Fitting a nanobody to a Bowmanella DUF3718 protein

How can one binder suit a site that mixes greasy and charged side chains? Hydrophobic groups need close-fitting cover, while charges need water or a polar partner. The target, a DUF3718 domain-containing protein from Bowmanella, presents both across strands, helices and loops.

Target sequence, possibly a single domain of the protein: MLALKKLTCALVLCSPLYVSAKPLYVPTDDSIGTRLCVSAAMDIPIRFHRLQQHSGLTLSYIAKELRCNGESIGDFAYEAGNTYVAKRLNRHNPKATYTEIKDIAKQKDADKEKIIHVSGS

Starting nanobody: EVQLVESGGGLVQPGGSLTLSCAASGFTFTDYFMAWYRQAPGKKRELVAGILGSGTTIYADSVKGRFTISRDNAKNSVYLQMNSLRAEDTAVYYCAAAPSSSRSSGGLFPYWGQGTLVTVSS

Modelled complex:
Amino acid sequence: MLALKKLTCALVLCSPLYVSAKPLYVPTDDSIGTRLCVSAAMDIPIRFHRLQQHSGLTLSYIAKELRCNGESIGDFAYEAGNTYVAKRLNRHNPKATYTEIKDIAKQKDADKEKIIHVSGS
Amino acid sequence: EVQLVESGGGLVQPGGSLTLSCAASGFTFTDYFMAWYRQAPGKKRELVAGILGSGTTIYADSVKGRFTISRDNAKNSVYLQMNSLRAEDTAVYYCAAAPSSSRSSGGLFPYWGQGTLVTVSS
Repeated sequence: MLALKKLTCALVLCSPLYVSAKPLYVPTDDSIGTRLCVSAAMDIPIRFHRLQQHSGLTLSYIAKELRCNGESIGDFAYEAGNTYVAKRLNRHNPKATYTEIKDIAKQKDADKEKIIHVSGS
Repeated sequence: EVQLVESGGGLVQPGGSLTLSCAASGFTFTDYFMAWYRQAPGKKRELVAGILGSGTTIYADSVKGRFTISRDNAKNSVYLQMNSLRAEDTAVYYCAAAPSSSRSSGGLFPYWGQGTLVTVSS
């Protein structure tokens, strides 16, 4: 009785090794809005910053107006796990849902690699 | 030196089929997400299909059920089988490659081929 319970618990607790690889975000087109969305999901802050500078758009404008798959870019970045970029964007968006980042962004199912289309508008 | 070389483009009638090939060199092929993009005159370059080294695929909604992407990791090649072709599929088709590791690839594909023209004309 007791030995069976211990074995079951040990197997379940090894499940933290199921931390999935992050999804690959793939741009649906080459528009600047789509590129900013993919960069916000996947890029280190310096690469996102360089793209934002090349876009000619302010961080404040992007944070408030750009939609990534229908979400604000800051909330999109947060859900993708890009917490530093998400935090910077959401400081500029009074409508942001994820303004405090206490936990790492939602982890995806580790059973499969995932690819996510990204469209920015 | 990274190179992506597309081939297989041409003129085809509506409802016809065509296979595009992309030969890759200069990188560890299985570590890269491979994709086909297309650009019609006056249009944005758009995603057609992509494939991970594992074989996991993604398709634009406009081509699902008609196009099939595949890869041959032994030949460092990616293929696009295009069936039931339509006039709207007329475009220059580009092979693109990005590292599968999400942080290093960013929102940009660092490597692109020169493209191959597909014309679907009645």

Every structure and every effect on binding described here is computed, not measured. Numbering runs sequentially along each chain, without an antibody scheme. Swaps always name binder residues, here in the binding loops CDR1, CDR2 and CDR3. Each round modifies the incumbent, the best design so far, and is judged against it. Swaps carry forward only where stated.

Problem 1. Binder Phe33 in CDR1 rests against target Leu24, Val26 and Ile115. What does p.Phe33Ile do?

Solution. The swap is predicted to be severely damaging, and no reliable complex emerges. In this background, isoleucine may be too small to span the hydrophobic patch.

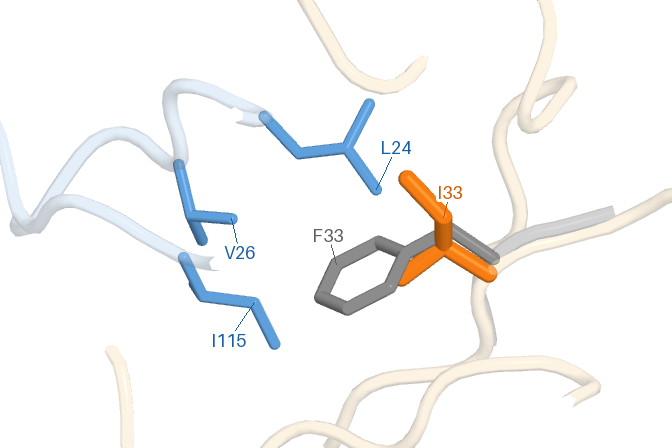
The p.Phe33Ile site, with the old side chain gray, the new one orange, and target Leu24, Val26 and Ile115 blue. In every panel, a dashed line is a polar contact in that particular model; only those that persist from model to model count as bonds in the text.

Problem 2. Binder Phe33 covers that patch, Thr56 in CDR2 grazes target Glu113 and Ile115, and binder Arg103 in CDR3 lies near the similarly charged target Lys22. How does p.Phe33Trp + p.Thr56Met + p.Arg103His fare?

Solution. By the model, it is far less likely to bind. Tryptophan might crowd the patch, but without a dependable structure no single swap can be blamed.

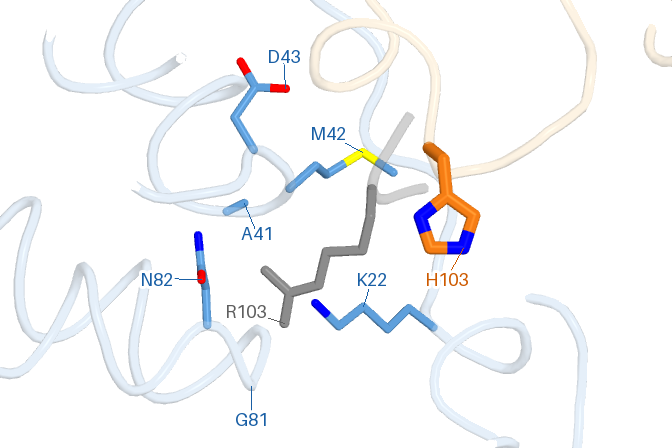
The p.Arg103His site with target Lys22, Met42 and Asp43.

Problem 3. Binder Leu52 in CDR2 leans on target Glu113 and Ile115. In CDR3, Arg103 neighbors target Lys22 and binder Ser104 lacks a lasting partner. What follows from p.Leu52Phe + p.Arg103Tyr + p.Ser104Gly?

Solution. The set is predicted to be highly damaging. The binder cannot be placed with confidence, so contacts offer no explanation.

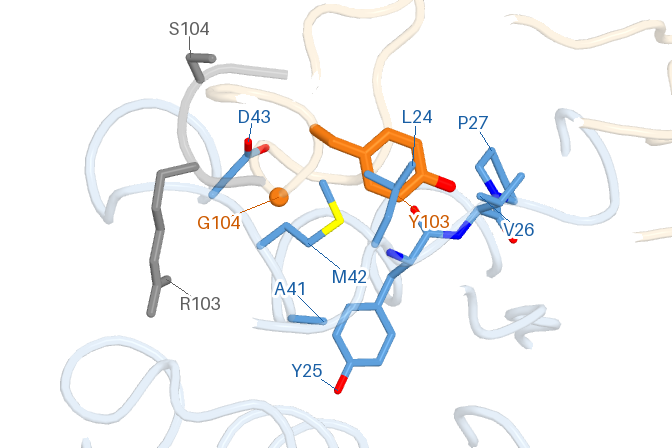
The p.Arg103Tyr + p.Ser104Gly sites, overlaid on the earlier pose, with target Leu24, Tyr25 and Met42.

Problem 4. Binder Thr56 skims target Glu113 and Ile115, and Ser102 in CDR3 meets target Met42. What about p.Thr56Val + p.Ser102Arg?

Solution. The pair is predicted to be advantageous and makes the new incumbent. Valine settles against target Ile115. Arginine lies along target Lys22 and Tyr25 and hydrogen-bonds to the target backbone at Pro23, Ala41 and Ala80. Both hydrophobic cover and arginine's reach may help.

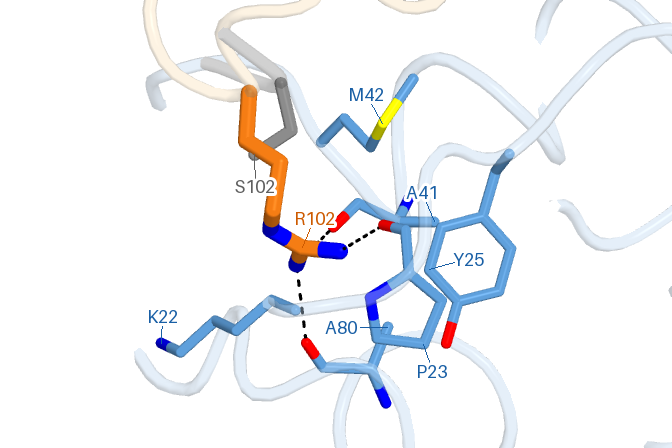
The p.Ser102Arg site with target Lys22, Pro23, Tyr25, Ala41 and Ala80.

Problem 5. Binder Val56 and Arg102 hold those contacts, while Thr57 in CDR2 brushes target Ile115. How does p.Val56Arg + p.Thr57Ile + p.Arg102Met compare?

Solution. Binding becomes much less likely, by the model. The new arginine hydrogen-bonds to the backbone of target Glu113, isoleucine finds no stable partner, and methionine meets target Leu24 and Met42. Methionine cannot replace the old arginine's hydrogen bonds, which may account for part of the loss.

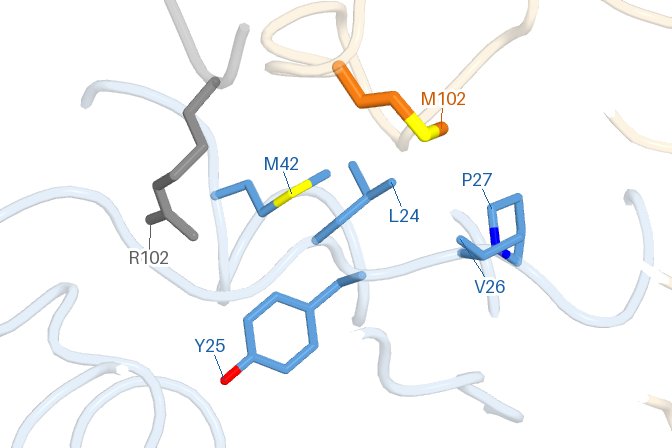
The p.Arg102Met site with target Leu24 and Met42, the old binder overlaid on the new pose.

Problem 6. Binder Arg102 reaches the target backbone at Pro23, Ala41 and Ala80. What does p.Arg102Ser do alone?

Solution. The reversal is predicted to be damaging. Serine keeps no lasting contact, suggesting that arginine's reach matters in this version of the loop.

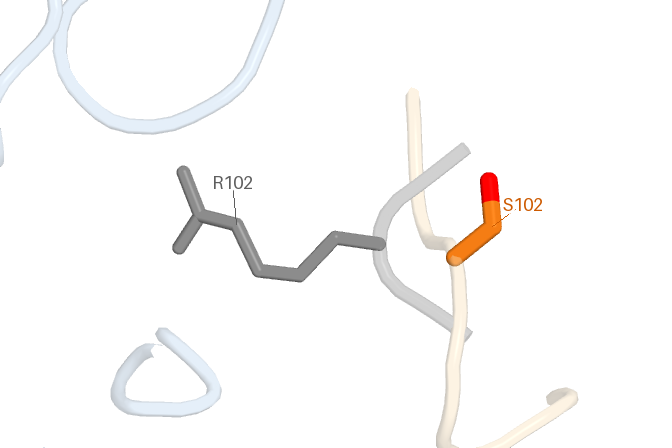
The p.Arg102Ser site, with the old binder overlaid on the new pose.

Problem 7. Binder Ile58 in CDR2 lies against target Ile115, Ile116 and His117. What happens with p.Ile58Ser?

Solution. This variant is more likely to bind, by the model, and becomes the incumbent. Serine still touches target Ile115 and His117 and adds a hydrogen bond to the histidine. Binder framework Leu47 also reaches that ring, although binder Val56 loosens from target Ile115. A small hydroxyl side chain seems to suit histidine's polar edge.

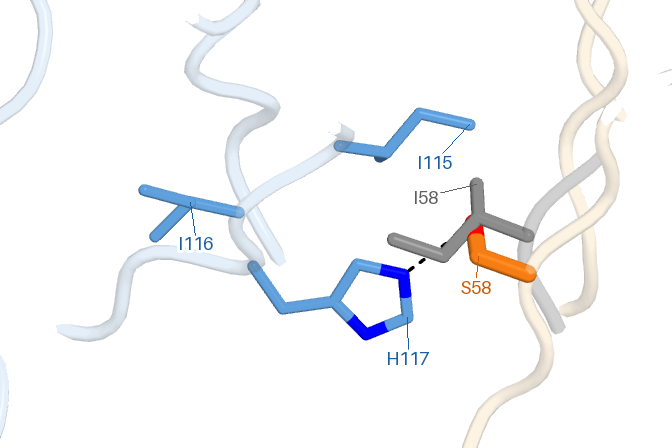
The p.Ile58Ser site with target Ile115, Ile116 and His117.

Problem 8. Binder Ser54 in CDR2 hydrogen-bonds to target Glu113, and Leu108 in CDR3 contacts target Val38. What comes of p.Ser54Ala + p.Leu108Asp?

Solution. The pair is predicted to be tolerated, without gain. The hydrogen bond disappears while aspartate forms a salt bridge with target Arg35, so the changes may cancel.

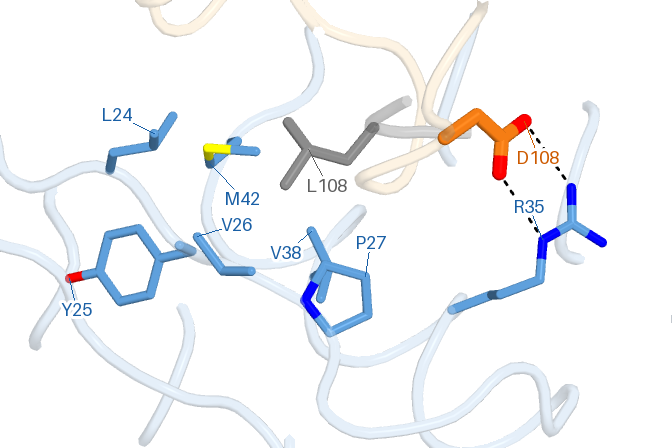
The p.Leu108Asp site with target Arg35 and Val38.

Problem 9. Binder Phe33 covers target Leu24, Val26 and Ile115, and the backbone of binder Arg103 now bonds to target Arg47. How does p.Phe33Ile + p.Arg103Gln fare?

Solution. By the model, binding is about as likely as before. Isoleucine retains target Leu24 and Ile115, and glutamine grazes target Asp43 and Arg47. The contrast with the first round suggests that the intervening swaps, or the glutamine, make the ring less necessary.

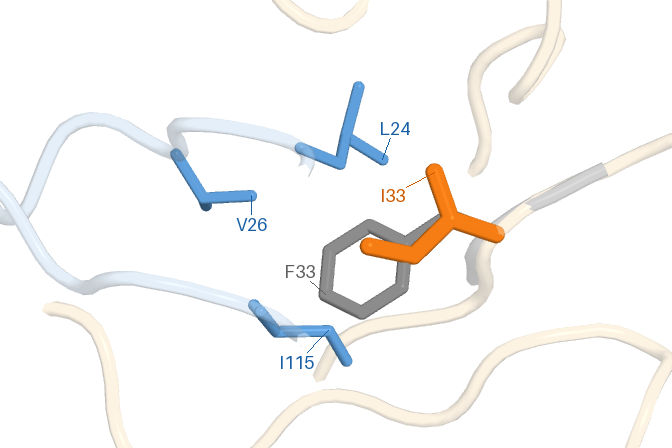
The p.Phe33Ile site with target Leu24, Val26 and Ile115.

Problem 10. Binder Ser58 hydrogen-bonds to target His117, while binder Arg102 touches target Lys22, Met42 and the Ala41 backbone. What does p.Ser58Tyr + p.Arg102Ile do?

Solution. It is predicted to be strongly damaging. Tyrosine stays against target Ile115 and His117 without the hydrogen bond, and isoleucine holds no steady contact. Losing polar links in both loops plausibly contributes.

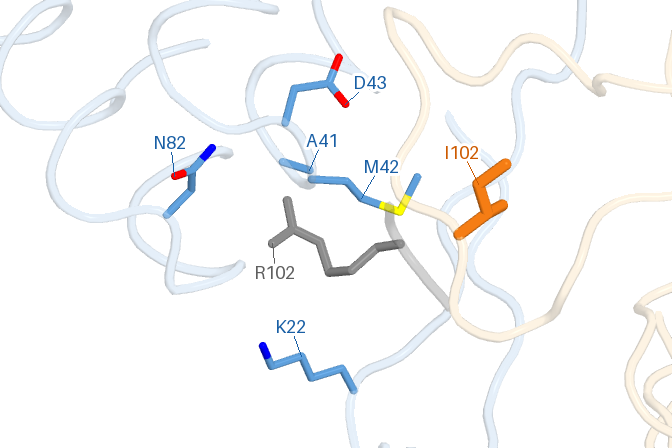
The p.Arg102Ile site with target Lys22, Ala41 and Met42.

Problem 11. Binder Phe33 spans its patch, Gly106 in CDR3 skims target Asp43 and Arg47, and binder Leu108 meets target Val38. What about p.Phe33Trp + p.Gly106Ile + p.Leu108Phe?

Solution. The model makes this variant less likely to bind. Tryptophan keeps only target Leu24, isoleucine meets target Arg47, and the new phenylalanine covers target Leu24, Val26 and Pro27. Binder Ser104 and Ser105 gain contacts as Arg102 loses its hold, so the added bulk may rearrange CDR3.

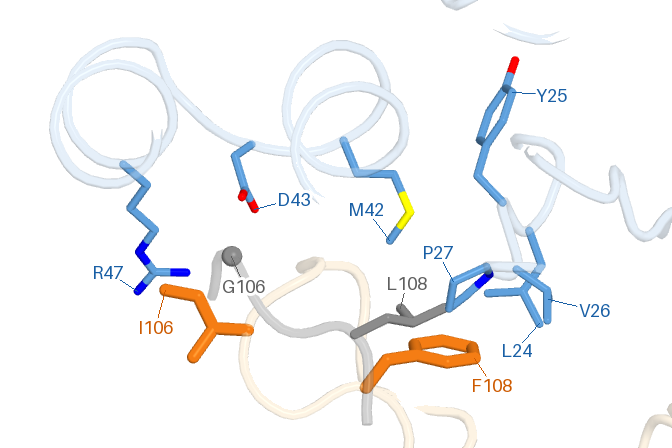
The p.Gly106Ile + p.Leu108Phe sites with target Leu24, Val26, Pro27 and Arg47.

Problem 12. Binder Ser104 and Gly106 lightly touch target Arg47, the glycine also brushing target Asp43. What results from p.Ser104Thr + p.Gly106Val?

Solution. Together they are predicted to be tolerated, and the incumbent stands. Threonine and the backbone of binder Ser105 hydrogen-bond to target Asp43, but contacts lost by binder Arg102 and Phe109 may offset this.

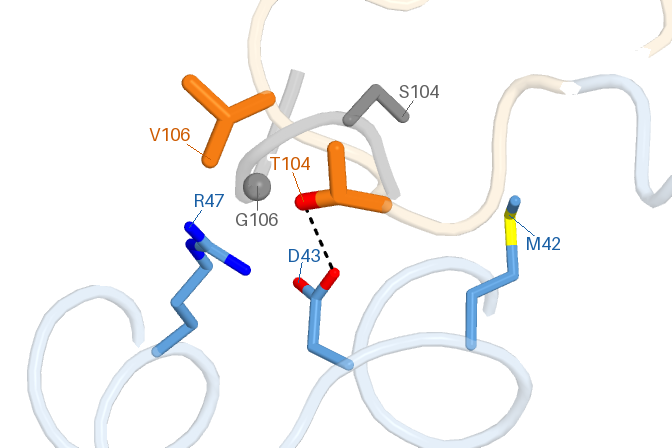
The p.Ser104Thr + p.Gly106Val sites with target Met42, Asp43 and Arg47.

Problem 13. Binder Arg102 touches target Lys22, Ala41 and Met42. Binder Arg103 bonds through its backbone to target Arg47, which binder Gly106 grazes. How does p.Arg102Ser + p.Arg103Asp + p.Gly106Glu compare?

Solution. The trio is predicted to be advantageous and is carried forward. Serine only brushes target Met42, aspartate keeps the backbone bond, and glutamate skims target Arg47 and Arg50. Binder Ser104 now hydrogen-bonds to target Arg47, and binder Ser105 meets target Val38. A more negative loop probably suits the nearby positive charges, outweighing a serine swap that hurt alone. No single swap can take the credit.

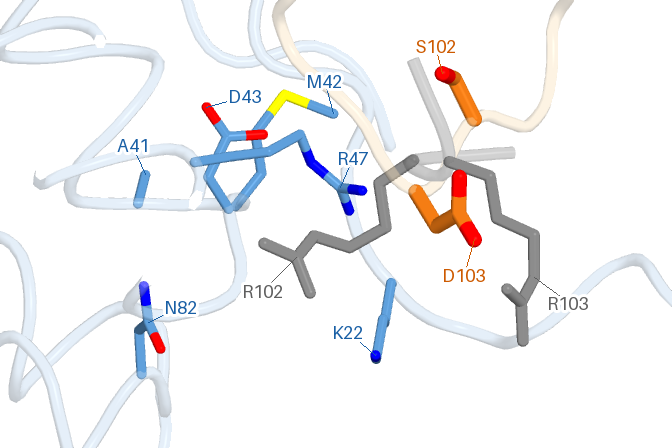
The p.Arg102Ser + p.Arg103Asp sites with target Lys22, Met42 and Arg47.

Problem 14. Binder Ser105 nestles against target Val38, Ser39 and Met42 and hydrogen-bonds to target Asp43. Binder Thr57 brushes target Ile115, and binder Leu108 skims target Tyr25, Pro27, Val38 and Met42. What does p.Thr57Phe + p.Ser105Arg + p.Leu108Ile do?

Solution. Binding is less likely, by the model. Phenylalanine stays peripheral and isoleucine presses on target Pro27 and Val38. The arginine's backbone bonds to target Arg47, which binder Ser104 releases. Arginine is probably too large for serine's niche.

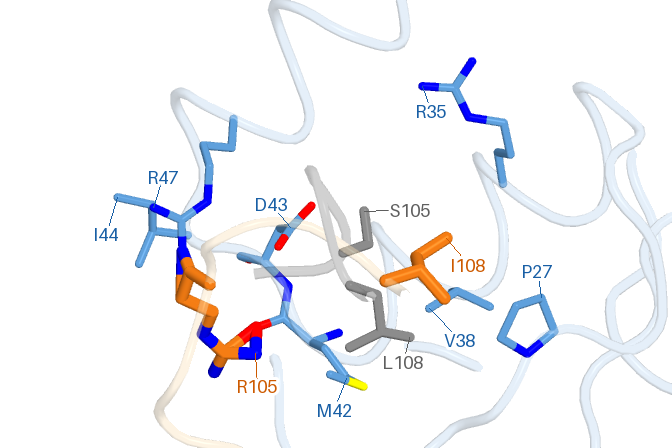
The p.Ser105Arg + p.Leu108Ile sites with target Pro27, Val38 and Arg47, the old binder overlaid on the new pose.

Problem 15. Binder Leu52 rests on target Ile115, binder Glu106 borders target Arg47 and Arg50, and binder Leu108 keeps its light contacts. What follows from p.Leu52Val + p.Glu106Leu + p.Leu108Asn?

Solution. The combination is predicted to be damaging. Valine retains target Ile115, asparagine grazes target Arg35, and the new leucine meets target Leu24 and Met42. Binder Ser105 loses its packing, perhaps because that leucine pulls the loop aside. A new salt bridge from binder Lys44 to target Asp29 does not appear to compensate.

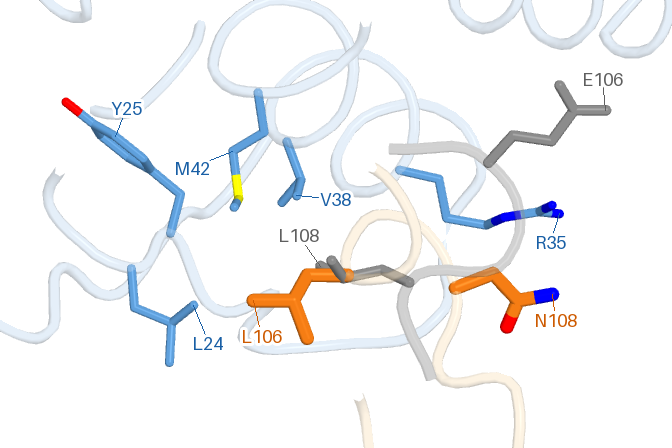
The p.Glu106Leu + p.Leu108Asn sites with target Leu24, Arg35 and Met42, the old binder overlaid on the new pose.

Problem 16. Binder Tyr59 in CDR2 just reaches target His117. What happens with p.Tyr59Gln?

Solution. It is predicted to be tolerated but is not kept. Glutamine makes the same glancing contact, suggesting that this position contributes little.

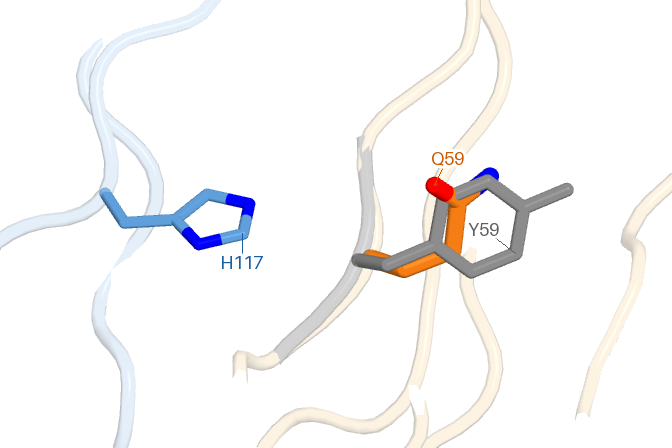
The p.Tyr59Gln site with target His117.

Problem 17. Binder Val56 grazes target Glu113 and Ile115, and binder Ser58 hydrogen-bonds to target His117. How does p.Val56Phe + p.Ser58Arg fare?

Solution. By the model, the pair is far less likely to bind. Phenylalanine covers target Lys114 and Ile115. Arginine lies along target Ile115 and His117, bonding to the isoleucine's backbone instead of the histidine. Crowding or the lost bond may outweigh the added contact.

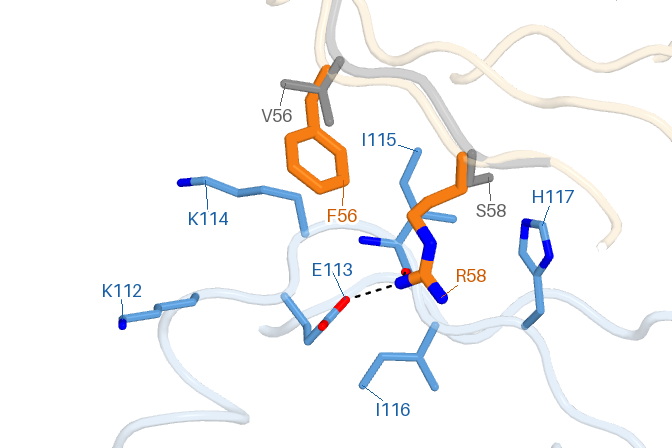
The p.Val56Phe + p.Ser58Arg sites with target Lys114, Ile115 and His117.

Problem 18. Binder Ser58 touches target Ile115 and bonds to target His117. What about p.Ser58Thr?

Solution. The swap is predicted to be tolerated, leaving the incumbent in place. Threonine preserves both interactions, probably because it also offers a hydroxyl on a short side chain.

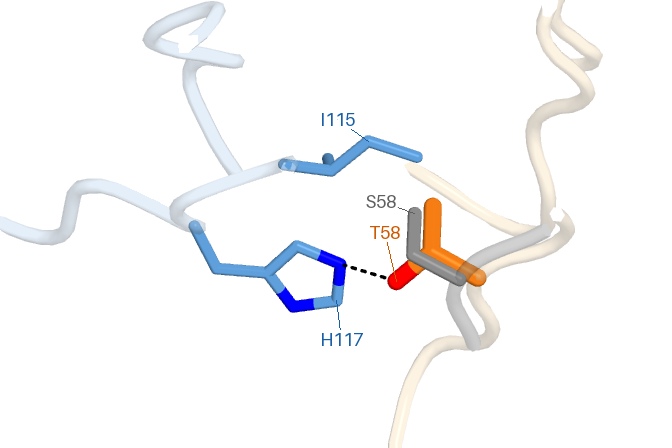
The p.Ser58Thr site with target Ile115 and His117.

The best design overall comes from round 13 and is far more likely to bind than the start, by the model. It carries p.Thr56Val + p.Ile58Ser + p.Arg103Asp + p.Gly106Glu, with position 102 back at serine.

Final sequence: EVQLVESGGGLVQPGGSLTLSCAASGFTFTDYFMAWYRQAPGKKRELVAGILGSGVTSYADSVKGRFTISRDNAKNSVYLQMNSLRAEDTAVYYCAAAPSSSDSSEGLFPYWGQGTLVTVSS

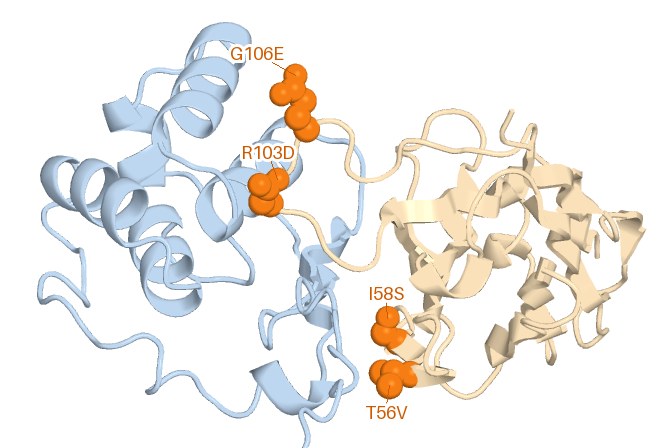
The whole final complex, with the target pale blue, the binder pale orange, and side chains that differ from the start as orange spheres.

The predictions favor hydrophobic cover for target Leu24, Val26, Pro27 and Ile115, supplied by binder Phe33, Leu47, Leu52 and Phe109. At position 33, phenylalanine is the safest choice, since isoleucine depends on context and tryptophan appears only in losing combinations. Binder framework Tyr37 and Leu47 also hydrogen-bond to the target backbone, although no round tests them.

They also favor serine or threonine at binder position 58, facing target His117, and an acidic CDR3 whose small Ser104 and Ser105 bond to target Arg47 and Asp43, respectively. Arginine at binder position 102 helps in the earlier loop, but the acidic version does without it. Judging from combined swaps, the things to avoid are bulky side chains at binder positions 58 and 105, and added hydrophobic contacts that displace CDR3's existing ones.